Interviewer: The target is an ArsR family DNA-binding transcriptional regulator from Gammaproteobacteria: MTEPMTPTSLFKCLADDTRTKITLLIVSEGELCVCELTAALDQSQPKISRHLALLRSAGLLMDRRQGQWVYYRLHPELPEWVTAILKEVVDANQQWLEAEAKRLCDMNGRPVNQAVCN

The starting design is a 69-residue minibinder: MTIIERLEEIQDDLSELYEAAEAGAKKAGGDAEKLRKYYGIQNRAHGLMMDADEIKERVREIEEEEEEQ

Modelled complex:
């Protein structure tokens, strides 16, 4: 019963700085776990989890379970126009994410090897 | 107490577990192996909270169907 992604539903779910930053970081990294997102955004886990729930419910993100790890990625069934918009936003706004990217690169014990660092 | 209210209490307890593991991770300092173990606990607790959200969605769907006949 998932509704198809419309322009309005996309923009509604991204009408928040934190949700947009979460989404764009995932575009850059491929997938991220909650520990990486809380470190990058420098926000409490309850706040990050609420945003992740909204992004998952909107059909923008999908969680993948591997053992005890929960990773978030863009939903694989997203229309091409959605992913194209998000990629363009990342490419044009890397400076806006600079602090978050640095916090990810500085994070110890990450479960996933990071291509965005360097 | 409703099903939704029970699930919210469970989520509060899981949030406390997450916070305890987060404190452990901060004490691990530069010990990457120990840090990763605490991150695993945090991730599992988070996953359980998200599962509880999914159950709450199912309950709301049932309640909506009961109102619609």
């Amino acid at each position: 019963m998932t509704e198809p992604m419309t322009p309005t539903s996309l923009f509604k779910c991204l009408a928040d700085d934190t949700r947009t930053k979460i989404t764009l970081l995932i575009v850059s990294e491929g997938e991220l776990c909650v520990c990486e997102l809380t470190a990058a955004l420098d926000q409490s886990q309850p706040k990050i989890s609420r945003h992740l729930a909204l992004l998952r419910s909107a059909g923008l993100l999908m969680d993948r379970r591997q053992g005890q790890w929960v990773y978030y990625r863009l939903h694989p069934e997203l229309p091409e126009w959605v992913t194209a918009i998000l990629k363009e936003v990342v490419d044009a706004n890397q400076q806006w994410l600079e602090a978050e990217a640095k916090r990810l690169c500085d994070m110890n014990g990450r479960p996933v090897n990071q291509a965005v660092c360097n | 107490m409703t099903i939704i209210e029970r699930l919210e209490e469970i989520q509060d307890d899981l949030s406390e577990l997450y916070e305890a593991a987060e404190a452990g991770a901060k004490k691990a300092g530069g010990d990457a192996e120990k840090l990763r173990k605490y991150y695993g606990i945090q991730n599992r607790a988070h996953g359980l909270m998200m599962d509880a959200d999914e159950i709450k969605e199912r309950v709301r769907e049932i309640e909506e169907e009961e109102e619609e006949q």

What does the site look like?

Designer: The binder's second helix lies across the target's Cys33 to Cys35 and a strand bearing Trp69, Val70 and Tyr72. One end meets the target's loop around Asn108, and the other approaches its Arg56 and Arg65. The binder's first helix faces target Gln45. Every structure and binding outcome here comes from computation, with no measurement behind it.

Interviewer: What is the expected outcome of S15Q+H46N relative to the parent sequence, the best design so far?

Designer: Likely impaired. Binder Gln15 gains a hydrogen bond to target Gln45. Asn46 bonds to the target's Gln45 and Ser49, but loses histidine's contacts with Val70 and Tyr72. This candidate alone cannot separate the changes.

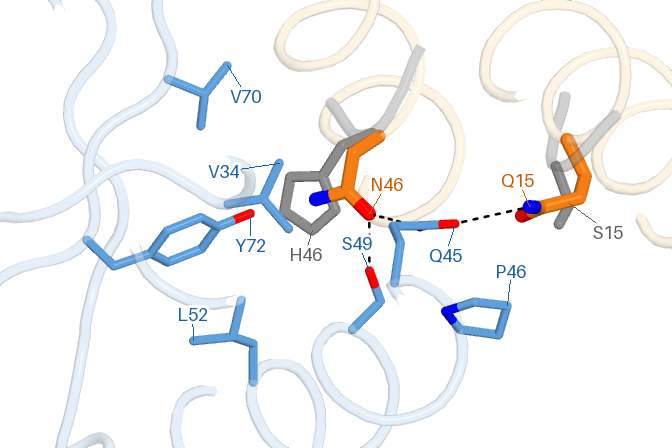
S15Q+H46N, with old side chains gray, new ones orange, and target residues including Gln45, Ser49 and Tyr72 blue. Dashes in these pictures mark polar contacts in a single prediction; the discussion ignores those that don't recur across predictions.

Interviewer: Would S15Q alone hurt the binder's grip?

Designer: No, it is predicted to improve it. Serine only grazes the target's Gln45 and Pro46, while the longer glutamine hydrogen-bonds to Gln45. That points to H46N as the earlier liability. S15Q joins the parent sequence.

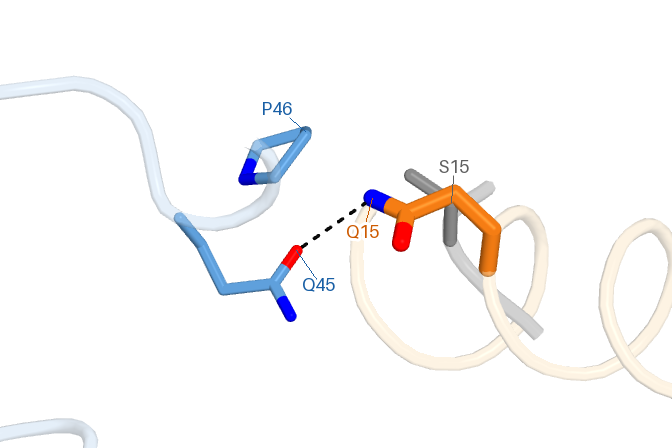
S15Q beside target Gln45 and Pro46.

Interviewer: Is R36T+N43M worse at binding than the parent sequence?

Designer: Yes, worse in the prediction. Thr36 bonds to the target backbone at Gly109, where arginine reached Arg110. Met43 lies against target Cys33 to Cys35 but lacks asparagine's bond to the Val70 backbone. Either change could be responsible.

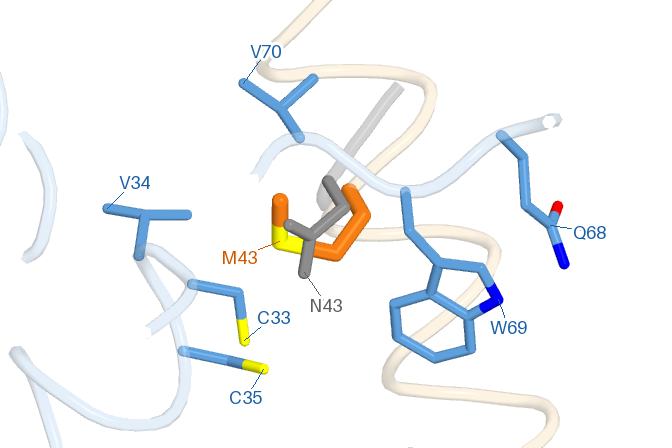
N43M among target Cys33, Cys35, Trp69 and Val70.

Interviewer: Does E54D bind less well?

Designer: No, it is expected to bind better, and it is kept. Glutamate hardly meets target Arg56, whereas aspartate forms a salt bridge, perhaps because the shorter chain positions the same charge better. Binder Met50 also shifts toward target Asp63 and Val70.

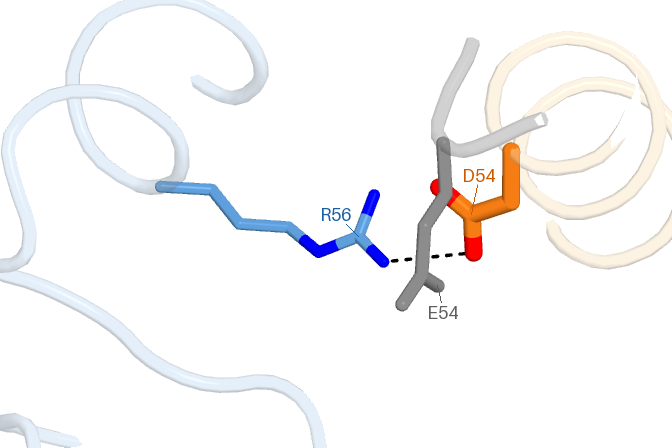
E54D beside target Arg56.

Interviewer: Would you call G40M+H46I a stronger or weaker binder?

Designer: Much weaker, as modelled. Met40 adds contact with target Gln68 and Trp69, but Ile46 cannot make histidine's hydrogen bonds to target Ser49 and Tyr72. That loss is a plausible cause, though the added bulk at 40 may contribute.

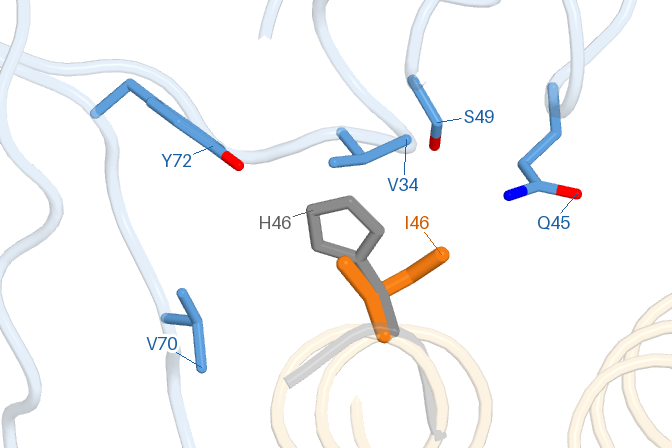
H46I near target Val34, Ser49 and Tyr72.

Interviewer: With Q42V, would the binder hold on more firmly?

Designer: No, far less firmly, by prediction. Gln42 rests against target Cys35, which the short, branched valine scarcely reaches. Binder Arg36 also loses contact with target Trp69 and Gly109, so the disturbance may spread along the helix.

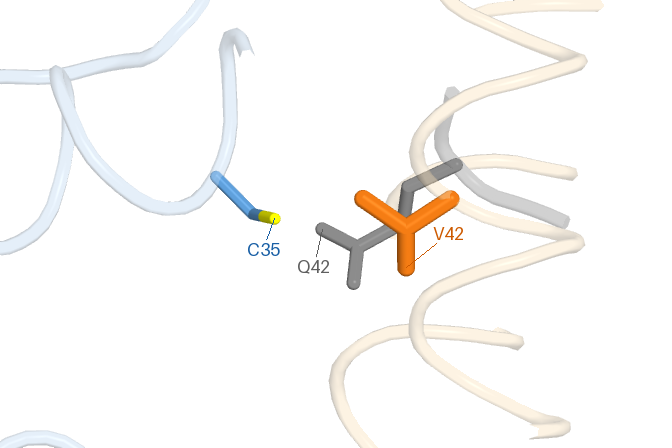
Q42V beside target Cys35.

Interviewer: What outcome is expected for Q15N?

Designer: Likely much impaired. Asparagine keeps the amide but is one carbon shorter, and the hydrogen bond to target Gln45 disappears, suggesting that reach matters. Binder Met50 also slips away from target Asp63, Val70 and Tyr72.

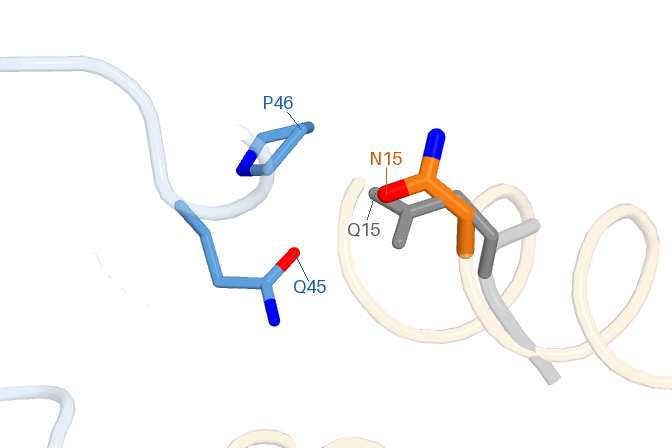
Q15N beside target Gln45 and Pro46.

Interviewer: Would A32S+L35V hurt the grip?

Designer: No, the predicted grip improves, and both changes carry forward. Ser32 offers a hydroxyl that alanine lacks and bonds to target Asn108, while Val35 largely gives up leucine's contact there. The binder's Gly29 backbone also bonds to Asn108, and its Arg36 to the backbone of target Arg110. The smaller valine may let that loop settle, but neither change is tested alone.

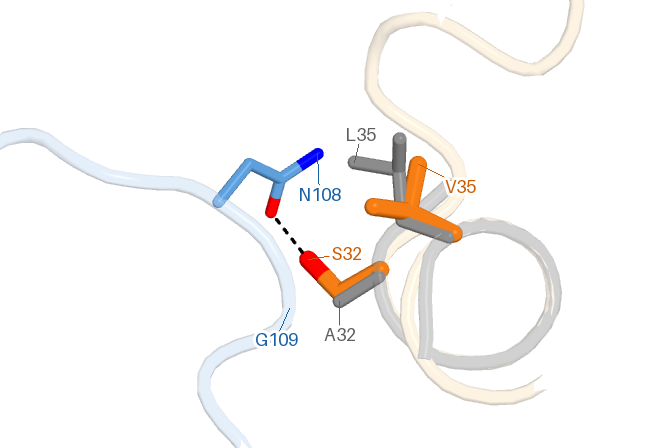
A32S+L35V beside target Asn108 and Gly109.

Interviewer: Is V35Q+M50Y worse than the parent sequence?

Designer: Yes, computed binding is far worse. Tyr50 hydrogen-bonds to target Arg56 and Asp63 but loses methionine's contact with Val70. Gln35 presses against target Asn108, whose bonds to binder Gly29 and Ser32 vanish, as does the bond from binder Gln15. The new interactions apparently fail to repay those losses.

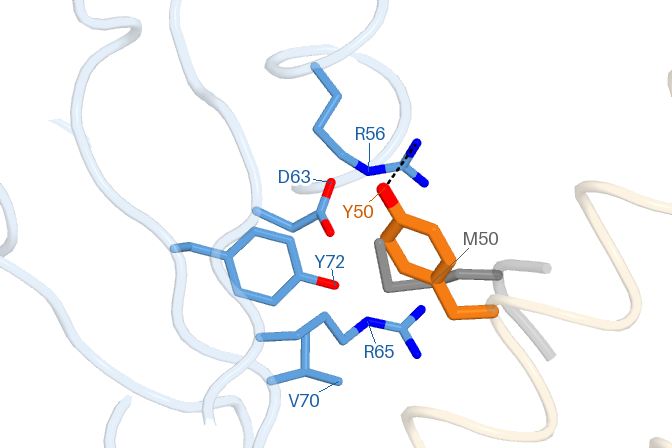
M50Y among target Arg56, Asp63, Val70 and Tyr72.

Interviewer: Does G30S+Y39W bind less well?

Designer: Yes, far less well in the model. Trp39 touches more of the target loop but lacks tyrosine's hydroxyl, and the bond to the target's Asn108 backbone goes, along with binder Ser32's bond. Ser30 makes no lasting contact, though replacing a flexible glycine could strain the binder's own loop.

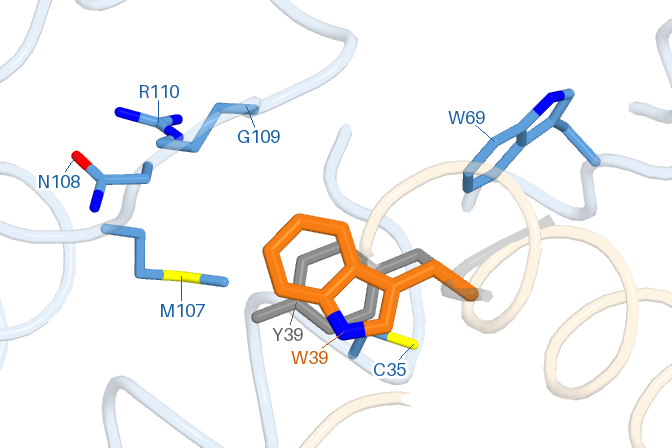
Y39W near target Cys35, Trp69 and Asn108.

Interviewer: Would R36F make a stronger or weaker binder?

Designer: Neither; it is predicted to be comparable, and the parent sequence keeps arginine. Phenylalanine retains the contacts with target Trp69, Gly109 and Pro111 without bonding to the Arg110 backbone. Covering that surface seems to matter more than the bond.

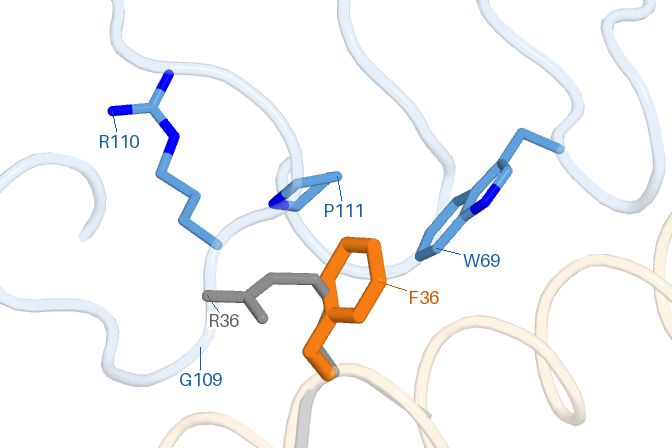
R36F against target Trp69, Gly109, Arg110 and Pro111.

Interviewer: Would M50Q+D51Y hold the target more firmly?

Designer: No, the expected hold is far weaker. Gln50 trades methionine's nonpolar contact with target Asp63, Val70 and Tyr72 for hydrogen bonds to Asp63 and Tyr72. Tyr51 still bonds to target Arg65, but without a negative charge it forms no salt bridge. Either trade could be costly.

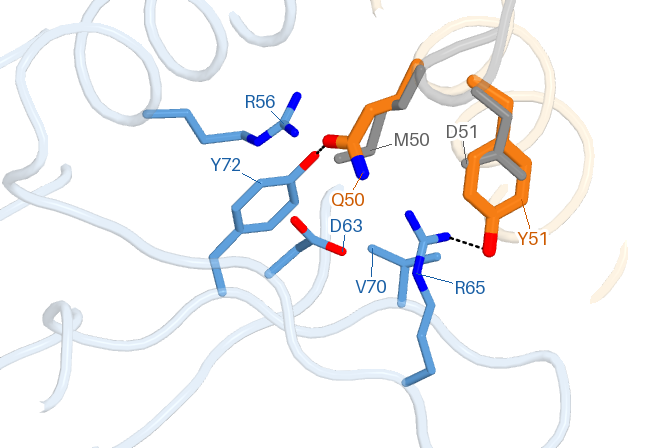
M50Q+D51Y near target Arg56, Asp63, Arg65 and Tyr72.

Interviewer: How is H46Y expected to compare with the parent sequence?

Designer: Likely much impaired. Tyrosine touches the same target residues and still bonds to Tyr72, but the bond to Ser49 is gone. Histidine's compact ring, with a nitrogen on each side, seems suited to bridging those target hydroxyls.

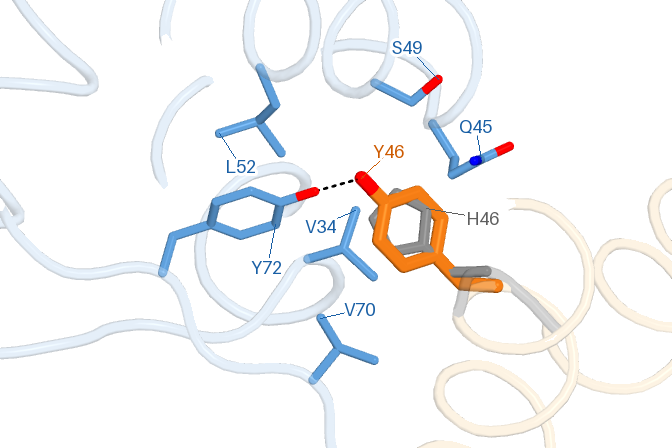
H46Y among target Val34, Ser49, Val70 and Tyr72.

Interviewer: Would Y18F hurt the grip?

Designer: Yes, it would weaken predicted binding. The ring stays against target Gln45 but loses Val34. Tyr18 shows no hydrogen bond to the target, so its hydroxyl may simply add reach or help position the ring.

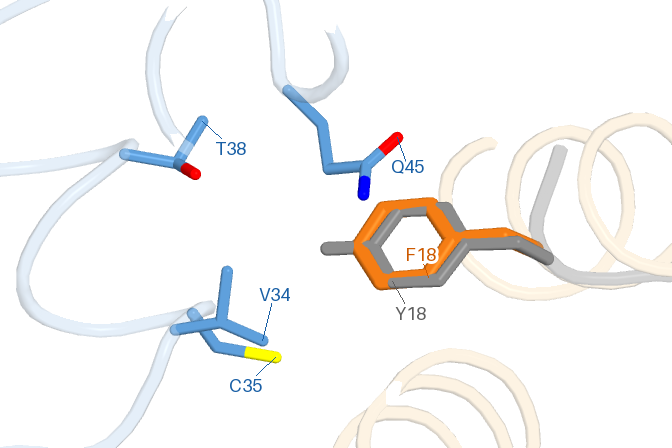
Y18F near target Val34 and Gln45.

Interviewer: Is E9A+Y18W worse at binding?

Designer: Yes, far worse as computed. Trp18 keeps target Val34 and Gln45 and adds Cys35, while binder Met50 loses target Asp63 and Tyr72. Position 9 has no stable target contact before or after. The larger ring might shift the binder, but the contacts don't clearly explain so large a drop.

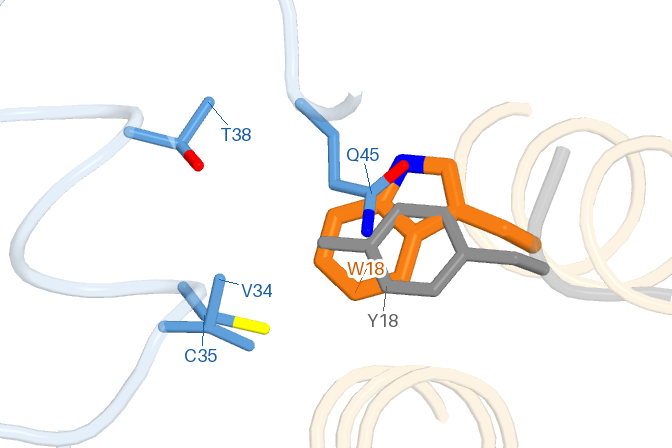
Y18W near target Val34, Cys35 and Gln45.

Interviewer: Does the S32N+H46F candidate bind less well?

Designer: Yes, it is predicted to bind far less well. Asn32 touches target Asn108 and Gly109 without serine's hydrogen bond. Phe46 fills histidine's place but cannot bond to target Ser49 or Tyr72. Both positions keep contact while losing polar bonds, and both may contribute.

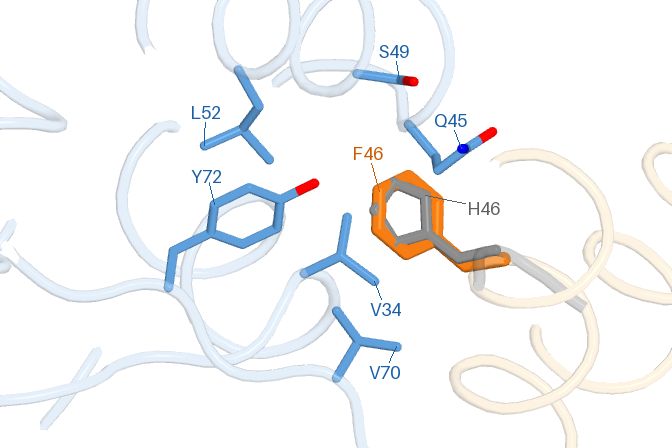
H46F among target Val34, Ser49, Val70 and Tyr72.

Interviewer: If R44V were made, would the binder be stronger or weaker?

Designer: Weaker, in the model. Valine still touches target Gln68, but the hydrogen bond between their backbones is lost. Valine suits helices less well than arginine, so it may alter the local geometry. Binder Arg36 and Tyr39 also lose contact with target Trp69.

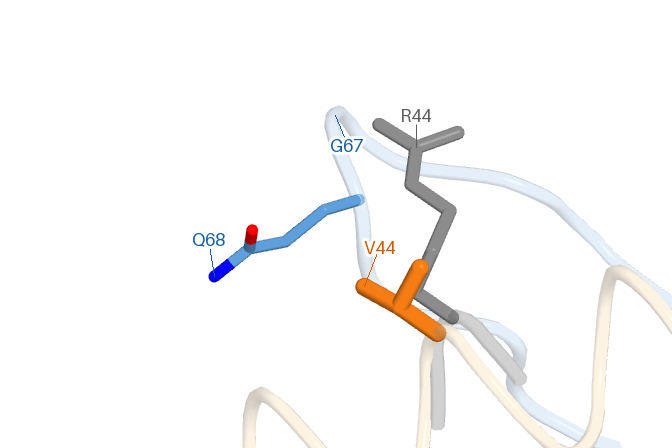
R44V beside target Gly67 and Gln68.

Interviewer: With S32M, would the binder hold on more firmly?

Designer: No, less firmly, by prediction. Methionine lies against target Asn108 and Gly109 but loses serine's bond to Asn108, as asparagine does. With this change isolated, a small hydrogen-bonding side chain looks more useful here than added surface.

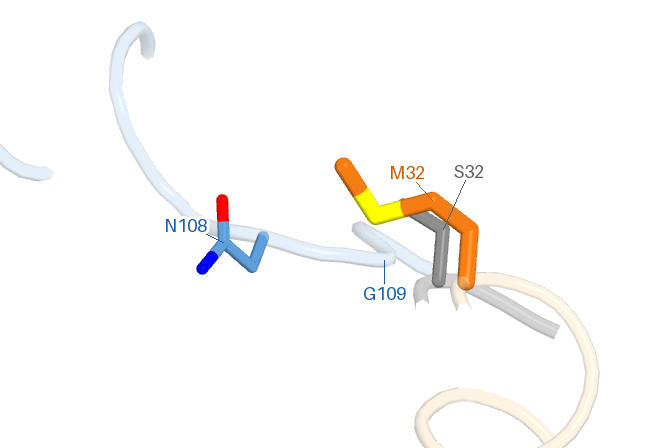
S32M beside target Asn108 and Gly109.

Interviewer: Which design comes out best overall?

Designer: The one carrying S15Q+A32S+L35V+E54D. Its predicted binding is far better than the starting design's, and its interface is modelled with confidence. Its sequence is: MTIIERLEEIQDDLQELYEAAEAGAKKAGGDSEKVRKYYGIQNRAHGLMMDADDIKERVREIEEEEEEQ

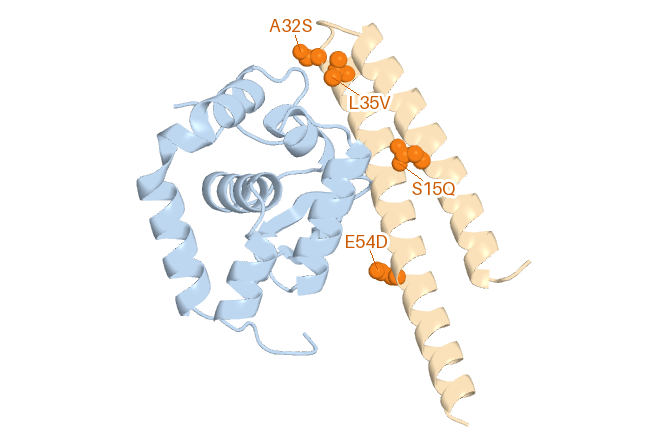
The final complex, with the target pale blue, the binder pale orange, and side chains that differ from the start as orange spheres.

Interviewer: What does this target want from a binder?

Designer: The predictions favor polar groups of just the reach needed to meet their partners. At the center, that means binder His46 between target Ser49 and Tyr72; every candidate replacing it fares worse. Nearby, they favor Gln42 against target Cys35, Arg44 with its backbone bonded to target Gln68 and, less certainly, Asn43 bonded to the backbone of target Val70. On the first helix, Gln15 supplies a long amide for target Gln45, and Tyr18 spans target Val34 and Gln45.

At the target's Asn108 loop, the favored binder offers hydroxyls from Ser32 and Tyr39, with Val35 alongside. Position 36 accepts either arginine or phenylalanine over target Trp69 and Pro111. At the other end, flexible, nonpolar Met50 covers target Val70 and Tyr72, while Asp51 and Asp54 pair with target Arg65 and Arg56. The evidence for binder positions 35, 39, 43, 50 and 51 comes only from paired changes.

The predictions disfavor valine at 42 or 44, shortening Gln15, removing the hydroxyl of Tyr18, and larger side chains at 32 or 46 that keep contact but give up a hydrogen bond.